Scientist: The target is an Hpt domain protein from Acaryochloris, possibly a single domain of a longer chain, and the binder is a nanobody, numbered sequentially.

Target: MNSWPSITPISIDRTLLHEYSDGDRNFEQELLHLFVDDTQQHLANLKAAISDQNFDIATREAHHIKGASAHVGAVAMFAIAAEIETLIKQKSTSPSLPLLSQLETAYQDVIGMTEQWDQESTTLS

Starting nanobody: EVQLQESGGGLVQAGGSLRLSCAASGRTRRIFAIGWFRQAPGKEREFVAEINWVDGSTYYADSVKGRFTISRDNAKNTVYLQMNSLKPEDTAVYYCAASSIFTDDFDYWGQGTQVTVSS

The two are predicted to dock like this:
């Protein structure tokens, strides 16, 4: 059983993203693409660090993903990364493995949403 | 680009307090984090404190934990460094710096403000 409710939480809170971008839709799209590209490497690093039980690296990678998620309003990824960071600081890798899987799923949802927003922006402009 | 301007430096007696300000202008929405660094004569520049531009999380060098507090006023695009219980060892030029979106590098730097702590 996953630790999330059956109703899928939103992958991006558009209100938060809009607030951080001051309503600039071109900047919103830029932020999402930068986030997706940046997070790909950091998620891979986090997975490897958890597997290797490298707590210092795992903490830094989880912290980075958390902060980056805040910048784009990726509220699900933010919450999951924050919980992973807390567990790793306590040196608790076994409870973090299901959360890592959830983080990967949430990341794929953000990728899909980013691609849809690219298509929307093209048709609206 | 991002432009940064420090203020609030000066001379203070040991045990005293100062508040430094770092005003950010330009493309401030591209800022990921603002940090304070310091450099004493003949020494390497060292990290003091950092605040994430959006989630407000903070990090401090061990030498200043419990004495210094970094904070942000989002309405003014300004970051503050409250320095309490100052020691002669805190004497340095203090620089604020900003990292751009999703990088670990501080790419934008202010000109610095002198802090001198007398015994």
């Amino acid at each position: 059983m996953n630790s999330w409710p059956s109703i899928t939480p939103i992958s991006i809170d558009r209100t938060l993203l809009h607030e951080y971008s001051d309503g600039d839709r071109n900047f919103e799209q830029e932020l999402l693409h930068l986030f997706v590209d940046d997070t790909q490497q950091h998620l891979a690093n986090l997975k490897a660090a958890i597997s290797d039980q490298n707590f210092d690296i795992a903490t830094r990678e989880a912290h980075h993903i958390k902060g980056a998620s805040a910048h784009v309003g990726a509220v699900a990824m933010f919450a999951i990364a924050a919980e992973i960071e807390t567990l790793i600081k306590q040196k608790s890798t076994s409870p973090s493995l299901p959360l890592l899987s959830q983080l990967e799923t949430a990341y794929q949802d953000v990728i899909g949403m980013t691609e849809q927003w690219d298509q929307e922006s093209t048709t609206l402009s | 680009e991002v432009q940064l301007q420090e203020s609030g430096g000066g001379l203070v007696q040991a045990g005293g307090s100062l508040r430094l300000s770092c005003a950010a202008s330009g493309r401030t929405r591209r800022i990921f984090a603002i940090g304070w660094f310091r450099q004493a004569p003949g020494k390497e520049r060292e990290f003091v404190a950092e605040i994430n531009w959006v989630d407000g999380s903070t990090y401090y060098a061990d030498s200043v934990k419990g004495r210094f507090t970094i904070s942000r006023d989002n309405a003014k695009n300004t970051v503050y460094l409250q320095m309490n219980s100052l020691k002669p060892e805190d004497t340095a030029v203090y620089y604020c710096a900003a990292s751009s979106i999703f990088t670990d590098d501080f790419d934008y730097w202010g000109q610095g403000t002198q802090v001198t702590v007398s015994s």

What is the site like?

Colleague: It is mostly helical, with hydrophobic target residues such as Phe27, Leu31 and Phe35 alongside acidic ones and histidines, including His63, His64 and His71. Every structure and every gain, loss or tie here is computed rather than measured.

Scientist: What does p.Ile34Val in the nanobody's CDR1 do?

Colleague: It ranks better and becomes the current lead. Neither side chain keeps a steady hold on the target, so contacts don't explain the gain.

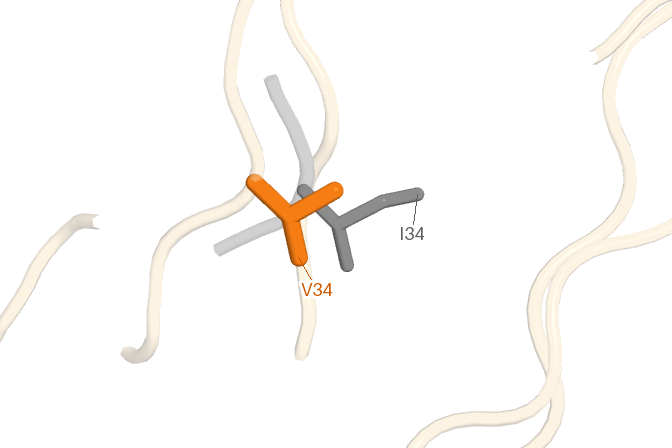
The p.Ile34Val change has no target residue near enough to draw; close-ups show old side chains in gray, new ones in orange and target residues in blue. In every panel, a dashed line is a polar contact in that particular model; some don't hold up in repeat predictions, and the text doesn't count them.

Scientist: And p.Asp55Phe in CDR2?

Colleague: That comes out behind in the prediction. Phenylalanine lies against target Ala70 and Phe78, as aspartate does, but the nanobody's Val54 loses contact with Ala70. The ring may add bulk without finding a new partner.

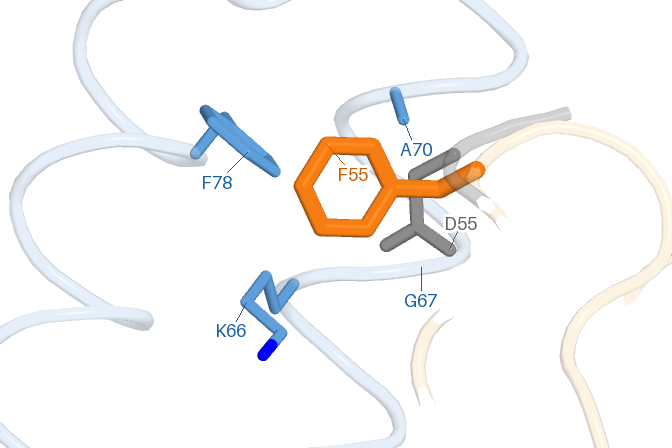
The p.Asp55Phe change with target Lys66, Gly67, Ala70 and Phe78.

Scientist: How does p.Phe32Ile in CDR1 fare?

Colleague: It scores far below the current lead. Phenylalanine rests on target His64, Gly67, Ala68 and His71, whereas the isoleucine design has no reliable placement. Glycine and alanine leave a shallow surface on a helix, which probably suits a flat ring better than a branched chain.

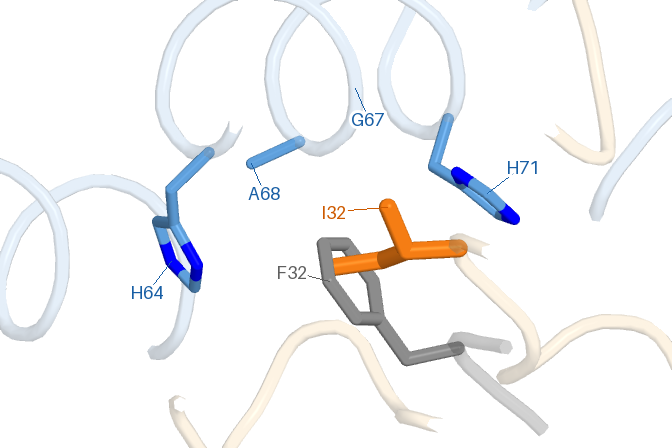
The p.Phe32Ile change with target His64, Gly67, Ala68 and His71.

Scientist: What about p.Val54Thr in CDR2?

Colleague: It is much less likely to bind, by the model. Valine nestles against target Tyr20, Ala70 and His71, and with threonine the complex becomes uncertain. Their shapes are similar, so the likely cost is putting a hydroxyl where a methyl makes nonpolar contact.

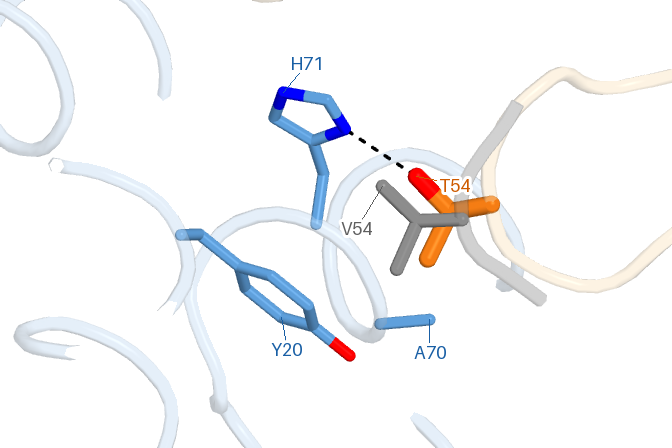
The p.Val54Thr change with target Tyr20, Ala70 and His71.

Scientist: Next door, what happens with p.Trp53Ile?

Colleague: The design ranks far worse, with no dependable binding arrangement. Tryptophan only grazes target Tyr20 and His71, too little to explain such a drop. It may instead support the nanobody's loops.

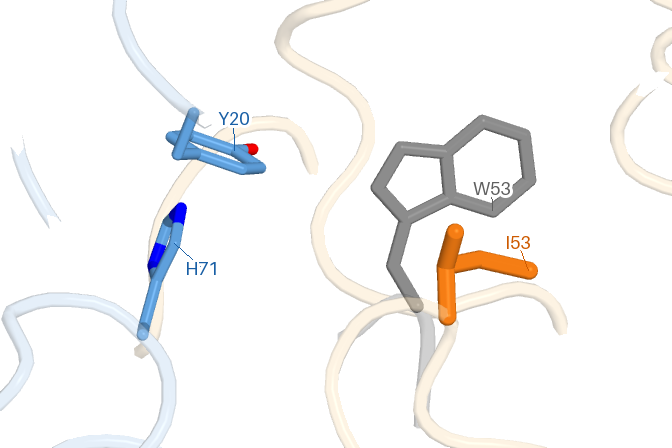
The p.Trp53Ile change with target Tyr20 and His71.

Scientist: And p.Phe102Val in CDR3?

Colleague: That is computed to be strongly unfavorable. Phenylalanine sits among target Leu31, Leu34, Phe35, Asp38, Ala68, His71 and Val72, and the valine design cannot be placed with confidence. Valine is presumably too short to fill this largely hydrophobic pocket.

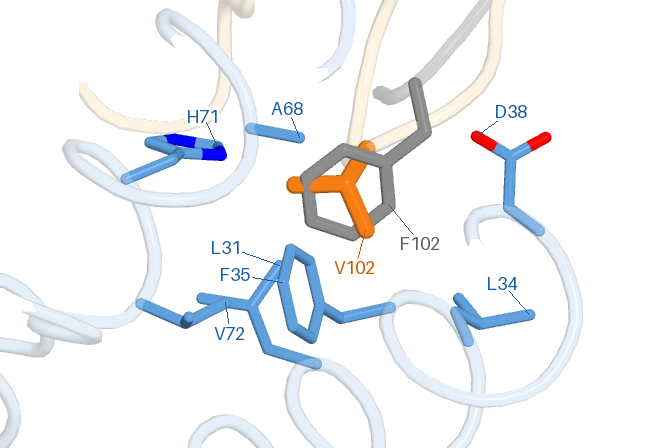
The p.Phe102Val change with target Leu31, Leu34, Phe35, Asp38, Ala68, His71 and Val72.

Scientist: Where does p.Arg29Trp in CDR1 land?

Colleague: Far behind in the prediction. Arginine hydrogen-bonds to the backbone of target Ser21 and lies along Ser21 and Phe27, while its own backbone bonds to Tyr20. Tryptophan gives no trustworthy complex, perhaps because a rigid ring cannot copy that flexible, polar reach.

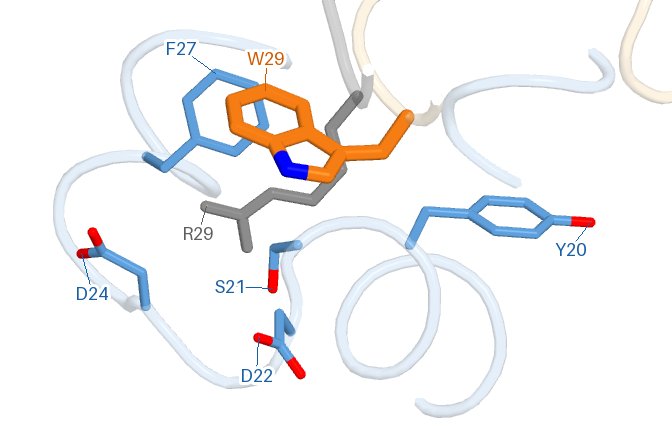
The p.Arg29Trp change with target Tyr20, Ser21, Asp22, Asp24 and Phe27.

Scientist: What comes of p.Thr103Glu in CDR3?

Colleague: It scores above the current lead and replaces it, with Val34 retained. Threonine just brushes target His64 and glutamate has no lasting contact, so no direct interaction accounts for the improvement.

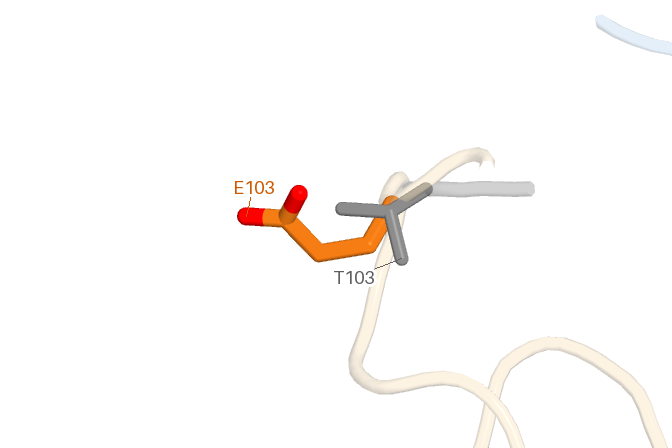
The p.Thr103Glu change, with no target residue near enough to draw.

Scientist: Back in CDR1, how about p.Arg29Phe?

Colleague: It ranks far worse. In the current lead, arginine bonds to the backbone of target Ser21, forms a salt bridge with Asp24 and leans on Phe27. Phenylalanine makes only a backbone hydrogen bond to target Tyr20. Together with tryptophan, this suggests that aromatic bulk cannot replace arginine's charged, hydrogen-bonding tip.

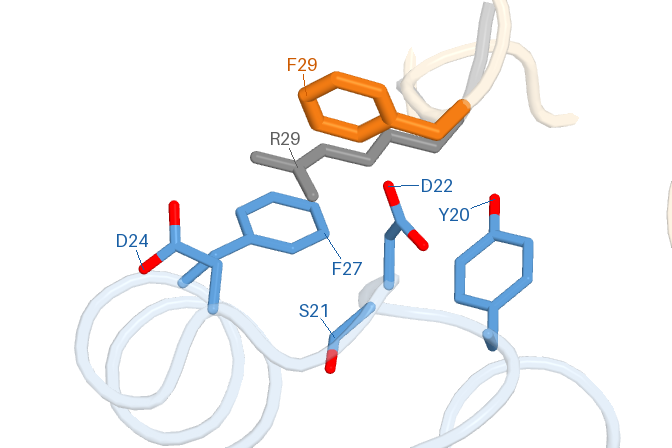
The p.Arg29Phe change with target Tyr20, Ser21, Asp22, Asp24 and Phe27.

Scientist: And p.Ser100Arg in CDR3?

Colleague: It comes out about level, so serine stays. Neither residue engages the target steadily, which may be why the extra size and charge matter so little.

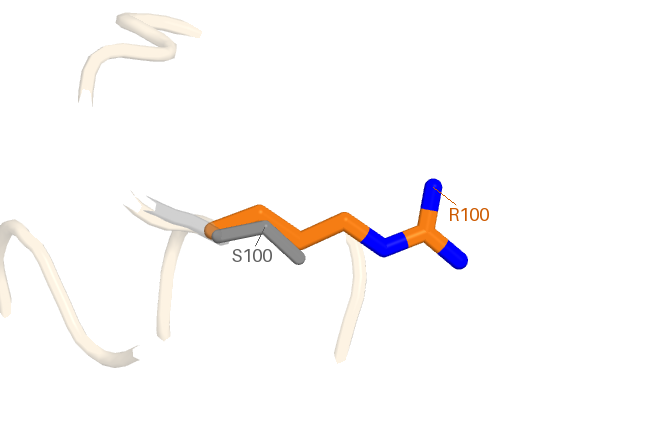
The p.Ser100Arg change, with no target residue near enough to draw.

Scientist: What does p.Arg30Lys in CDR1 do?

Colleague: The model makes it much less likely to bind. Both side chains lie against target Phe27 and form a salt bridge with Glu30, so the contacts leave the drop unexplained. Arginine's flat, charged end may fit in a way lysine's cannot.

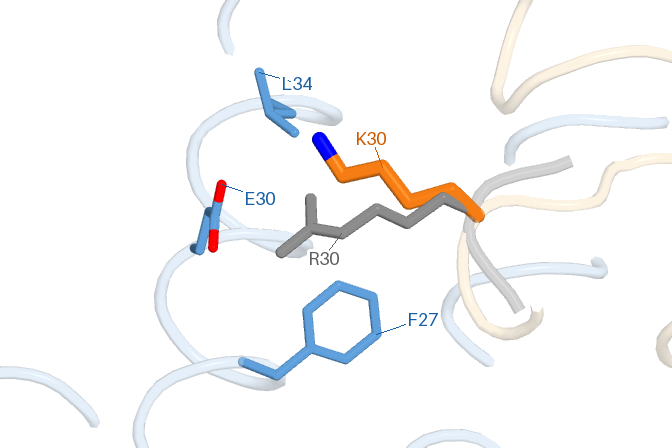
The p.Arg30Lys change with target Phe27, Glu30 and Leu34.

Scientist: How is p.Asp104Gln in CDR3 rated?

Colleague: Far below the current lead. Aspartate lightly touches target His42 and His64, while glutamine packs against His42 and hydrogen-bonds to it. Meanwhile the nanobody's Arg29 loses its salt bridge with target Asp24, so the local gain may come with a shift across the interface.

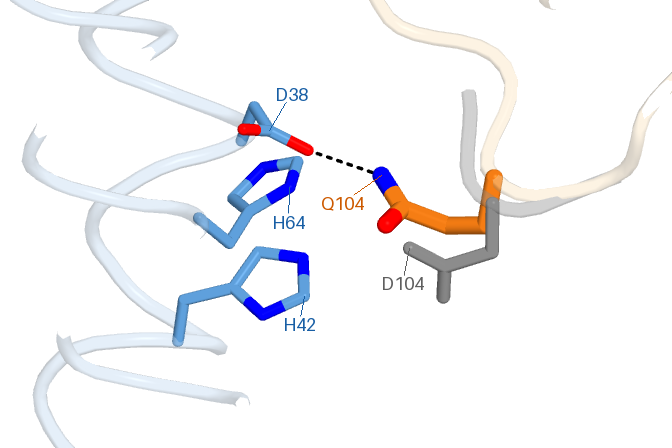
The p.Asp104Gln change with target Asp38, His42 and His64.

Scientist: What about p.Ile101Thr, also in CDR3?

Colleague: It is computed to be very unfavorable. Isoleucine presses against target Leu31 and His71, but threonine merely skims Leu34. The nanobody's Phe102 gains a backbone hydrogen bond to target His64, yet its Arg29 loses target Phe27 and its Arg30 loses the bridge to target Glu30. The larger nonpolar side chain seems to help seat both loops.

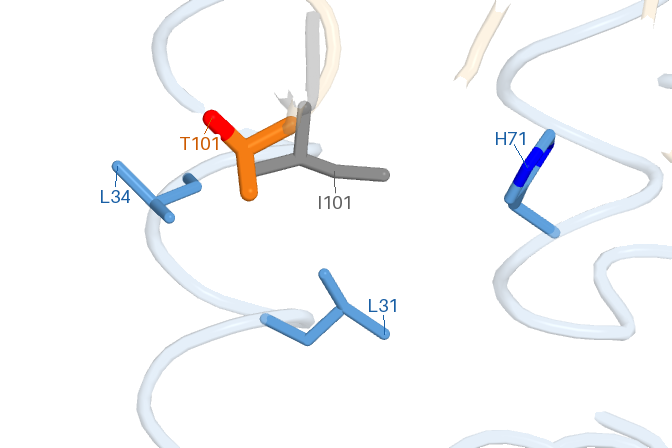
The p.Ile101Thr change with target Leu31, Leu34 and His71.

Scientist: And p.Asp55Gly in CDR2?

Colleague: It comes out ahead in the prediction and becomes the current lead. Aspartate's contact with target Phe78 gives way to glycine's faint touch on Ala70, and the nanobody's Tyr59 now settles against target Thr59 and His63. Nanobody Val54 loses target Ala70, as it does with Phe55, so that loss alone cannot explain phenylalanine's result. Less bulk or a more flexible backbone may let CDR2 fit better.

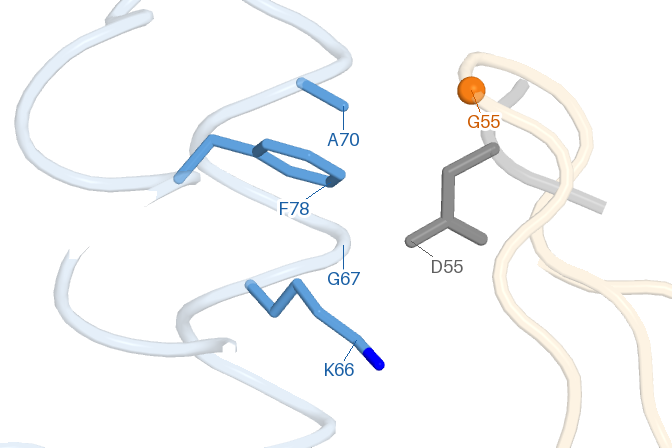
The p.Asp55Gly change with target Lys66, Gly67, Ala70 and Phe78.

Scientist: How does p.Glu50Arg in CDR2 do?

Colleague: It ranks far worse. Glutamate hydrogen-bonds to target His63, and arginine leaves no convincing complex. Replacing an acceptor with a longer, positive donor probably spoils that pairing.

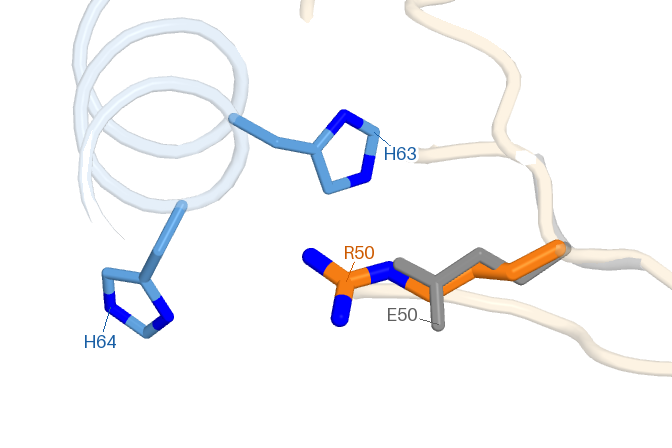
The p.Glu50Arg variant laid onto the earlier design's pose, with target His63 and His64.

Scientist: Which design is best overall?

Colleague: The one carrying p.Ile34Val/p.Asp55Gly/p.Thr103Glu. It ranks far better than the start, and its interface is predicted with confidence.

Final nanobody: EVQLQESGGGLVQAGGSLRLSCAASGRTRRIFAVGWFRQAPGKEREFVAEINWVGGSTYYADSVKGRFTISRDNAKNTVYLQMNSLKPEDTAVYYCAASSIFEDDFDYWGQGTQVTVSS

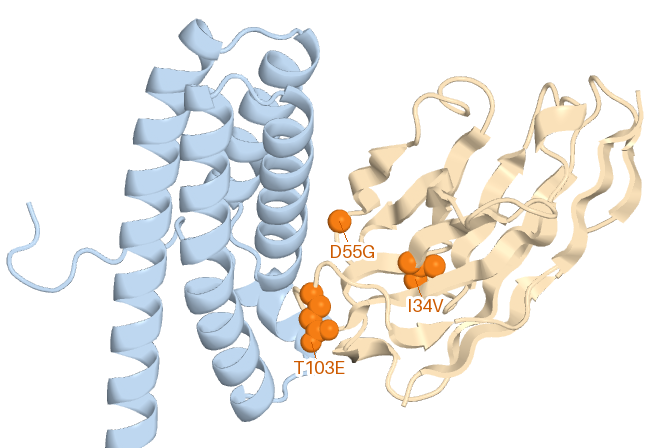
The whole final complex, with the target pale blue, the nanobody pale orange and side chains that differ from the start as orange spheres.

Scientist: So what does this target want from a binder?

Colleague: The predictions favor aromatic rings at nanobody positions 102, in the pocket around target Leu31 and Phe35, and 32, over target Gly67 and Ala68, flanked by nonpolar Ile101 and Val54. They favor arginines at 29 and 30, facing target Asp24, Phe27 and Glu30. Acidic Glu50 and Asp104 hydrogen-bond to target His63 and His64 in the final model, with the nanobody's Tyr59 packed nearby.

The gains come from positions with little or peripheral contact: valine at 34, glycine at 55 and glutamate at 103. The predictions argue against shrinking the aromatics, including Trp53, making the nonpolar contacts polar, adding bulk at 55, or replacing those arginines and acids, even with something as similar as lysine at 30.